Target, the growth inhibitor PemK from Arcobacteraceae: MNILQYNIYTFNSENSEEMIYAVVLSPNEMNEVLKTVIVAPLCNQCDITPTTFLIDDITRVRLDQITTIEKINVDNYIAKINDSQIQKIKNTLDEMLIK

Starting design, a 94-residue minibinder: MSLSEYLKELVSSPESLKELRENSKEPSSIRAGQIANVAAKKIGKEEEKKILKENLSEDLYEKAISIGDVSDEELKEAYFVILDYFIENPEKYN

Structure prediction before any mutation:
Amino acid sequence: MNILQYNIYTFNSENSEEMIYAVVLSPNEMNEVLKTVIVAPLCNQCDITPTTFLIDDITRVRLDQITTIEKINVDNYIAKINDSQIQKIKNTLDEMLIK
Amino acid sequence: MSLSEYLKELVSSPESLKELRENSKEPSSIRAGQIANVAAKKIGKEEEKKILKENLSEDLYEKAISIGDVSDEELKEAYFVILDYFIENPEKYN
Repeated sequence: MNILQYNIYTFNSENSEEMIYAVVLSPNEMNEVLKTVIVAPLCNQCDITPTTFLIDDITRVRLDQITTIEKINVDNYIAKINDSQIQKIKNTLDEMLIK
Repeated sequence: MSLSEYLKELVSSPESLKELRENSKEPSSIRAGQIANVAAKKIGKEEEKKILKENLSEDLYEKAISIGDVSDEELKEAYFVILDYFIENPEKYN
């Protein structure tokens, strides 16, 4: 399965029977060659903060919980996020990590 | 409750599917993909493809099984097909 930046996938968890829903943040050039991808997990009830915000009416992305997952753990494709959501992620990462 | 558990609860029974259908004006493509994934795990991907093939145009069916070509609106249409199928056929939804 091709793993694409700014798309949402499920991943198997080492510690749980539950699937991890996450948005891929790493660029496709890395996703194609490395054994891992960089992701931000999704949640439905975590607190809204400057680094955790809605990407639809219920689903929240946790940019303060960015992690690396091995590609062998990818399970299914879910959806892509839209340009507005991508821009908000980019602006947040810029404020968090660059500035 | 985790997002995974929440989504499983949303599609736990035919009654839950009917409630979801009636209460949702238009789900996001993210929500549609989440629900489709949980439904597919419940019934199996081959049965899901059969339902889609029987209920979508050939063009949309081919797009729905090809992840890279599906628009947000096409993803939502496939979601409604699956949802409506199990609302009309509750005995097949286990």

The site on PemK combined strands bearing Ile8, Tyr21, Leu42 and the stretch from Asp75 to Lys80 with neighbouring loops, one of which carried the acidic pair Asp56 and Asp57. The binder's first helix lay by target Glu18, Tyr21 and Asn44, its third helix reached from the acidic loop across to target Asn76, and its later segments met target Tyr77 and Ala79.

All structures and outcomes here were computed, and none was tested in the laboratory. Each mutant carried one or two changes to the binder and was compared with the reference, meaning the best design up to that point.

## Mutant 1: Ile30Leu

Ile30Leu, in the third helix, came out behind the starting design in the prediction. Isoleucine had rested against target Ile8, Ile55 and Asp56. Leucine left Asp56 and reached target Thr59 and Ala79, while binder Gln34 lost its hydrogen bond to Thr59. Moving the side-chain branch may have disturbed that neighbouring bond.

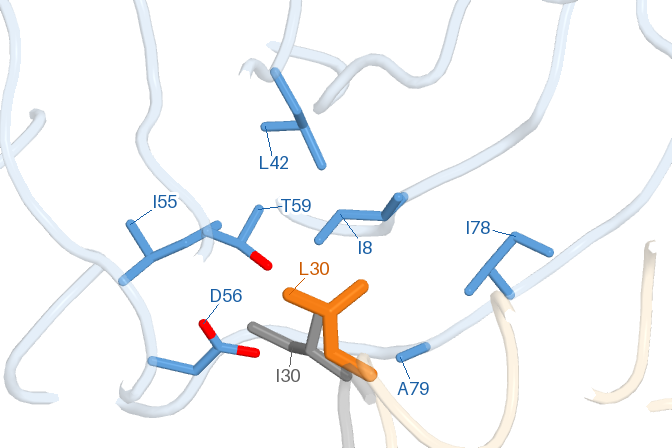
Ile30Leu near target Ile8, Ile55 and Thr59, with the old side chain gray, the new one orange and target residues blue. Each close-up shows one of several predicted models, with close polar atoms joined by dashes; only those that persist from model to model count as bonds in the text.

## Mutant 2: Ser29Ala and Ile30Leu

Ser29Ala together with Ile30Leu gave a better predicted binder, which became the reference. Ala29 only grazed target Ala79, but Leu30 now met target Asp56 as well as Ile8, Ile55, Thr59 and Ala79. Binder Asp69 gained a salt bridge to target Lys80, although binder Ser28 lost its hydrogen bond to Asp56. Since leucine alone had fallen behind, alanine made the difference in this pairing, perhaps by favoring the helical conformation.

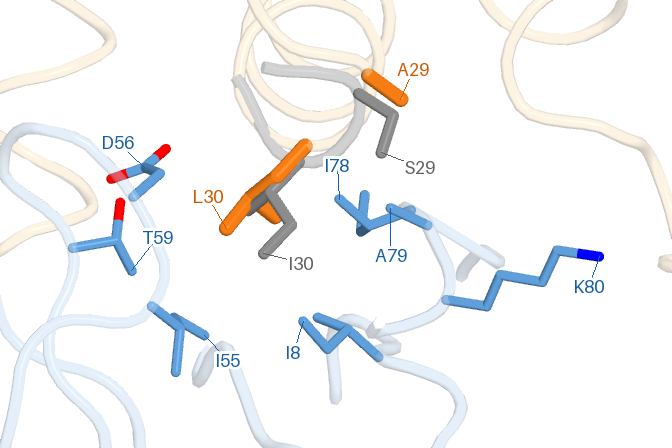
Ser29Ala and Ile30Leu with target Ile8, Ile55, Asp56, Ala79 and Lys80.

## Mutant 3: Gln34Met

With Gln34Met, also in the third helix, predicted affinity decreased sharply. Methionine lay against target Tyr21 and Ile78 but did not replace glutamine's hydrogen bond to target Thr59. Binder Arg31 also lost its links to target Asp56 and Thr59. Nonpolar contact was apparently a poor trade for this polar network.

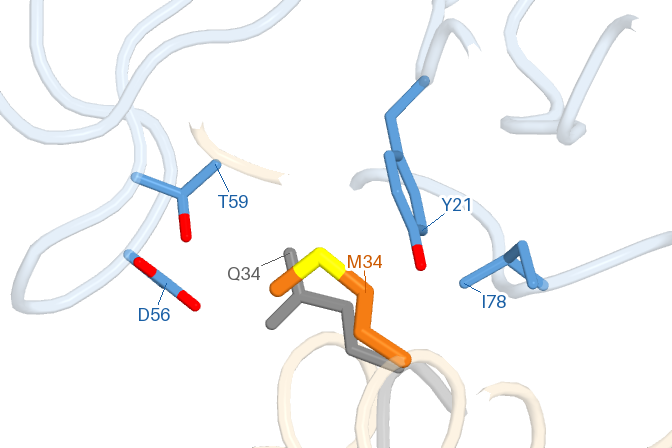
Gln34Met among target Tyr21, Asp56, Thr59 and Ile78.

## Mutant 4: Ser4Glu

The first-helix mutant Ser4Glu was predicted to bind worse. Serine had touched target Glu18; glutamate also reached target Met19 and Tyr21 and hydrogen-bonded to the Met19 backbone. Those gains may have been outweighed by placing a negative charge beside Glu18, and by the loss of the salt bridge from binder Asp69 to target Lys80.

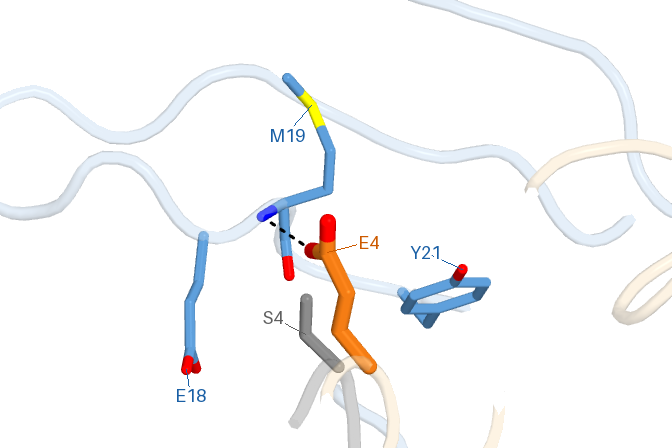
Ser4Glu beside target Glu18, Met19 and Tyr21.

## Mutant 5: Arg31Glu

Arg31Glu made the modelled interaction much weaker. From the third helix, arginine had formed salt bridges with target Asp56 and Asp57, leaned on Ile58 and hydrogen-bonded to Thr59. The mutant could not be placed reliably on the target, plausibly because the reversed charge was repelled by the acidic loop.

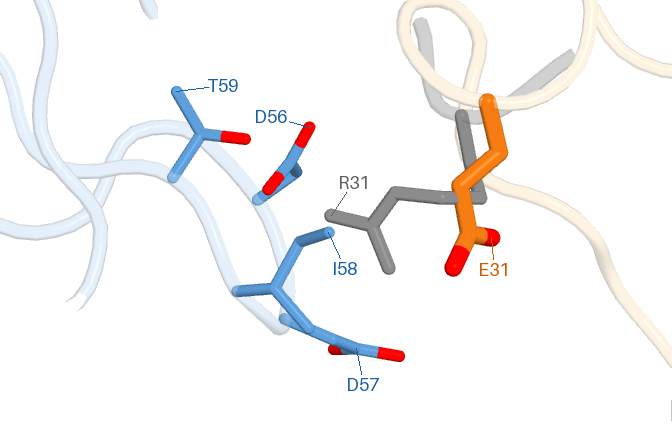
Arg31Glu with target Asp56, Asp57, Ile58 and Thr59.

## Mutant 6: Tyr79His

Predicted affinity increased with Tyr79His, in the sixth helix, and the change was carried forward. Tyrosine had made no consistent contact, whereas histidine hydrogen-bonded to the backbone of target Ile78. The smaller ring probably put a polar group at a suitable distance from the strand. Binder Lys45 and Leu75 gained contacts with target Asp75 and Tyr77 respectively, though the salt bridge to target Lys80 was lost.

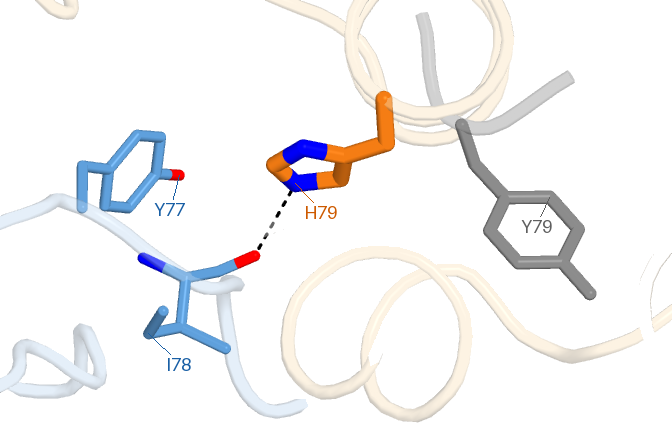
Tyr79His next to target Tyr77 and Ile78.

## Mutant 7: Leu3Ile

Leu3Ile produced a far poorer predicted binder. Both side chains sat in the first helix against target Tyr21, Leu42, Cys43 and Asn44, but with isoleucine the backbone hydrogen bond to Asn44 disappeared. Losses elsewhere included the bond from binder Gln34 to target Thr59. Isoleucine branches closer to the backbone, which may have shifted how the helix was seated.

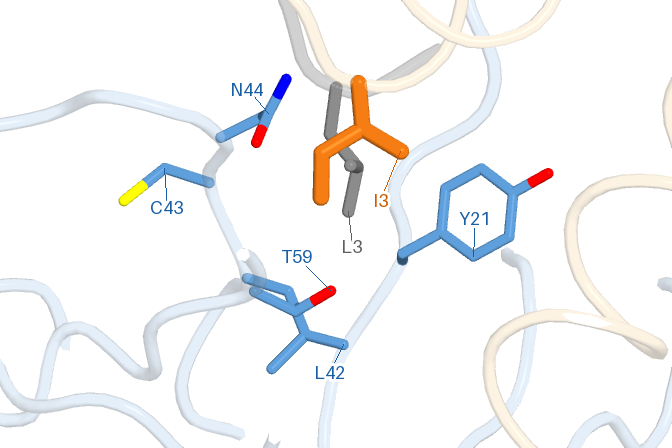
Leu3Ile with target Tyr21, Leu42, Cys43 and Asn44.

## Mutant 8: Leu30Asp

Leu30Asp came out far behind in the prediction. Leucine had occupied a largely nonpolar patch around target Ile8, Ile55 and Ala79, and with aspartate no dependable arrangement of the complex emerged. Burying a carboxylate there, close to target Asp56, would probably be costly.

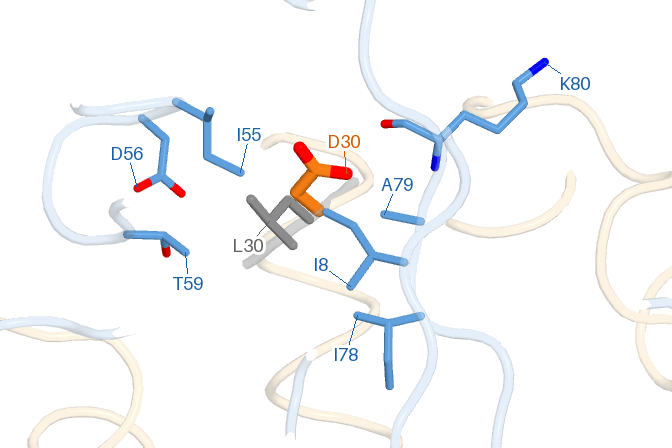
Leu30Asp, laid onto the reference's pose, near target Ile8, Ile55, Asp56 and Ala79.

## Mutant 9: Met1Gln

Met1Gln left predicted affinity about the same and was not kept. At the binder's N-terminus, methionine had only brushed target Asn44 and Gln45. The new residue made a backbone hydrogen bond to Gln45, as methionine had in the starting design, suggesting that the side chain mattered little.

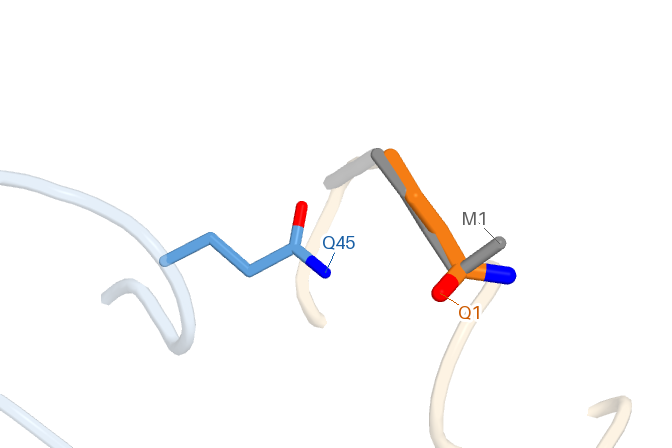
Met1Gln beside target Gln45.

## Mutant 10: Asn37Leu

The modelled interaction got far weaker with Asn37Leu. This third-helix asparagine had hydrogen-bonded to target Tyr21 and Asn76 while touching Ile78, and the mutant's position on the target was uncertain. Leucine is similar in size but lacks the amide, so the missing hydrogen bonds were the likely cause.

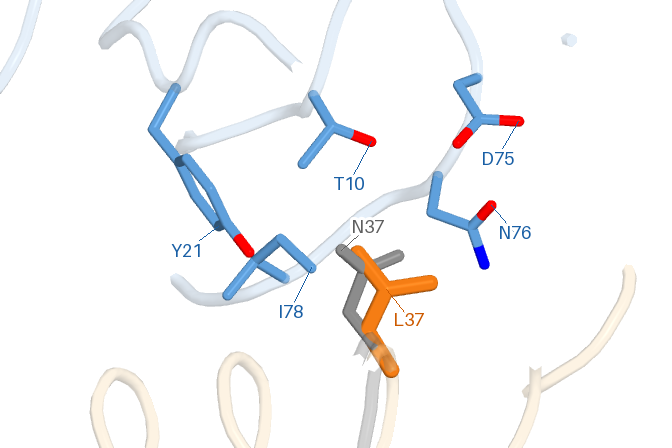
Asn37Leu among target Tyr21, Asn76 and Ile78.

## Mutant 11: Gly33Ala and Gln34Glu

The mutant combining Gly33Ala and Gln34Glu was predicted to bind much worse. Gly33 had lain just within reach of target Ile78, and Gln34 had contacted target Tyr21 and hydrogen-bonded to Thr59. No trustworthy placement was found for the mutant. The added methyl could have crowded the interface, or the new charge could have been unwelcome near the acidic loop; the two effects could not be separated.

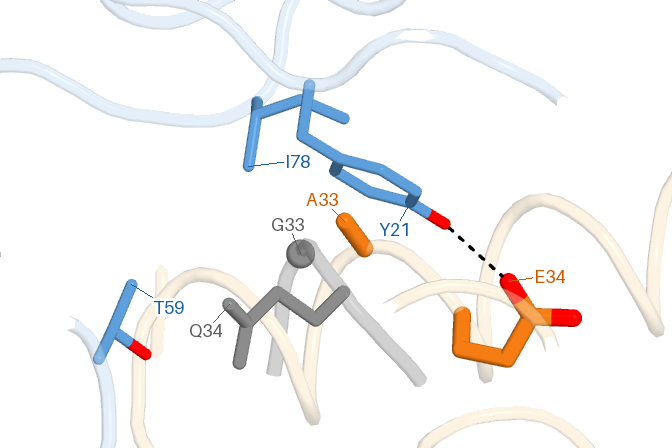
Gly33Ala and Gln34Glu with target Tyr21, Thr59 and Ile78.

## Mutant 12: Ile67Phe

Ile67Phe, in a binder loop, came out ahead in the prediction and became the new reference. Phenylalanine kept isoleucine's contacts with target Met1, Tyr9 and Tyr77 and extended to Asn2, Val74, Asp75 and Asn76. Nearby, the backbone of binder Ser66 hydrogen-bonded to target Asn2, and binder Asp69 met target Leu4 and regained its salt bridge to Lys80. The broad ring seemed to fill the space between the target's N-terminus and its strands more fully, helping the loop settle.

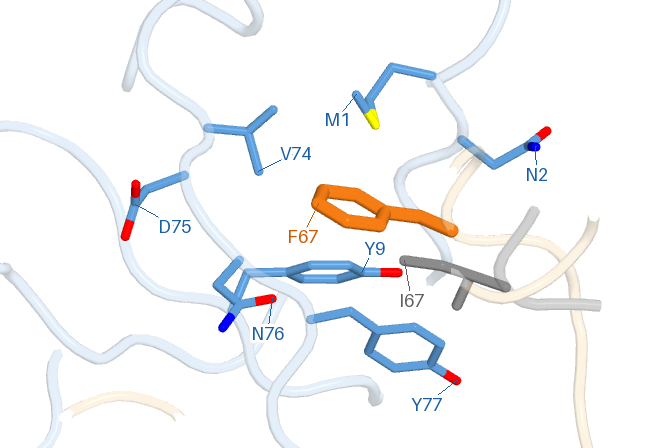
Ile67Phe with target Met1, Asn2, Tyr9 and Val74 through Tyr77.

## Mutant 13: Asp69Leu

Asp69Leu, in the same loop, decreased predicted affinity. The contact with target Leu4 and the salt bridge to Lys80 gave way to a backbone hydrogen bond to target Tyr77. Farther off, binder Leu30 lost touch with target Asp56 and Thr59. The charge pair may have helped hold the binder in register.

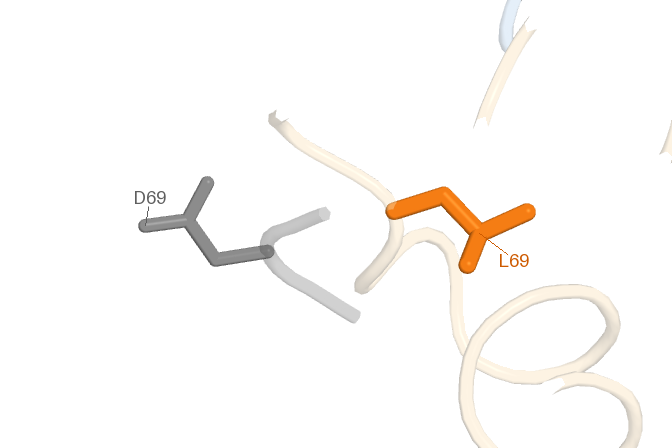
Asp69Leu, with the old binder laid onto the new pose and no target residue close enough to be drawn.

## Mutant 14: Arg31His and His79Phe

Together, Arg31His and His79Phe made a much poorer predicted binder. Its bound position was too uncertain to assign contacts. Histidine is shorter than arginine and mostly neutral, so it was unlikely to bridge target Asp56 and Asp57, while a phenylalanine ring could not keep the hydrogen bond to the backbone of target Ile78. Either change or both could have been responsible.

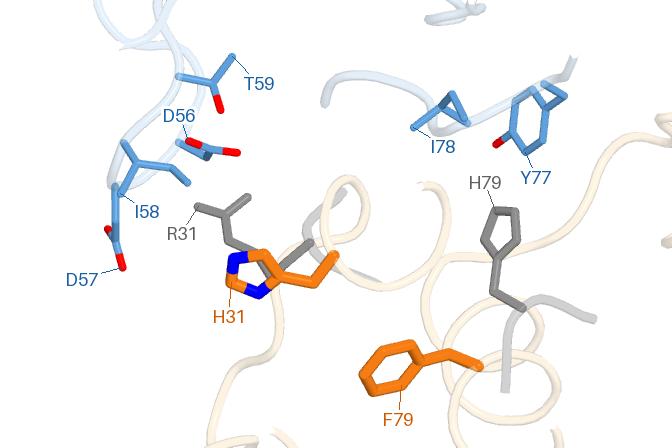
Arg31His and His79Phe with target Asp56, Asp57, Tyr77 and Ile78.

## Mutant 15: Arg31Met

Arg31Met weakened the modelled interaction greatly. Methionine preserved the contact with target Ile58 but gave up the salt bridges to Asp56 and Asp57. Hydrogen bonds from binder Gln34 to target Thr59 and from binder Ser66 to target Asn2 also vanished. In line with the other replacements here, this suggested that the loop needed a positive charge as well as a long side chain.

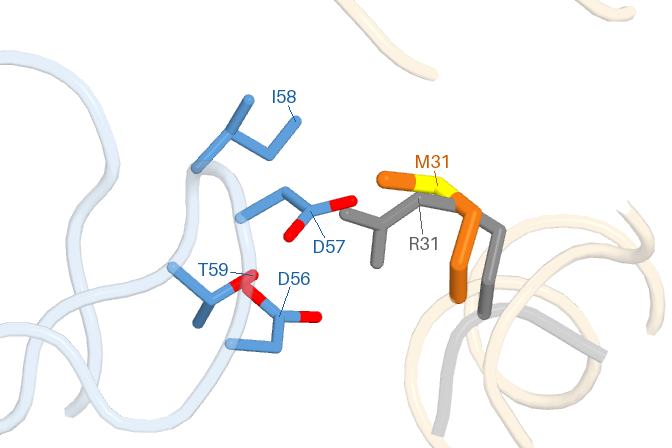
Arg31Met beside target Asp56, Asp57, Ile58 and Thr59.

## Mutant 16: Leu30Met

Leu30Met finished roughly level in the prediction, and leucine stayed. Methionine retained contact with target Ile8 and Ala79 but not with Ile55, Asp56 or Thr59, and binder Leu3 lost its backbone hydrogen bond to target Asn44. The contacts did not explain why these losses cost so little.

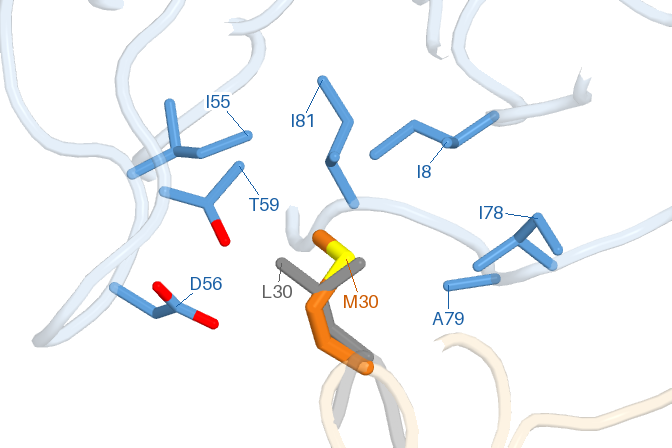
Leu30Met near target Ile8, Ile55, Thr59 and Ala79.

## The resulting design

The best design overall was mutant 12, carrying Ser29Ala, Ile30Leu, Ile67Phe and Tyr79His: MSLSEYLKELVSSPESLKELRENSKEPSALRAGQIANVAAKKIGKEEEKKILKENLSEDLYEKAISFGDVSDEELKEAHFVILDYFIENPEKYN

It was predicted to bind far better than the starting design, and its interface was modelled with confidence.

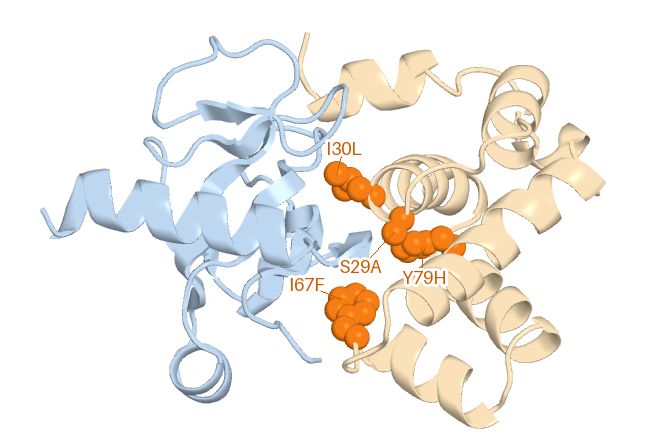
The whole final complex, with the target pale blue, the binder pale orange and the side chains that differ from the start as orange spheres.

The predictions favored a third helix that matched the target's mixed chemistry. Binder Arg31 supplied a long, positive side chain for target Asp56 and Asp57, while the neutral amides of binder Gln34 and Asn37 hydrogen-bonded to target Thr59, Tyr21 and Asn76. Binder position 30 suited a nonpolar residue, leucine or methionine, with alanine beside it at 29.

Around that helix, they favored leucine at binder position 3 against target Tyr21 and Leu42, an aromatic ring at 67 by target Tyr9 and Tyr77, an acid at 69 for target Lys80, and histidine at 79 to bond with the backbone of target Ile78. They argued against negative charge near target Glu18 or the acidic loop, branching close to the backbone at binder position 3, and nonpolar replacements for the polar side chains at binder positions 31, 34, 37 and 69.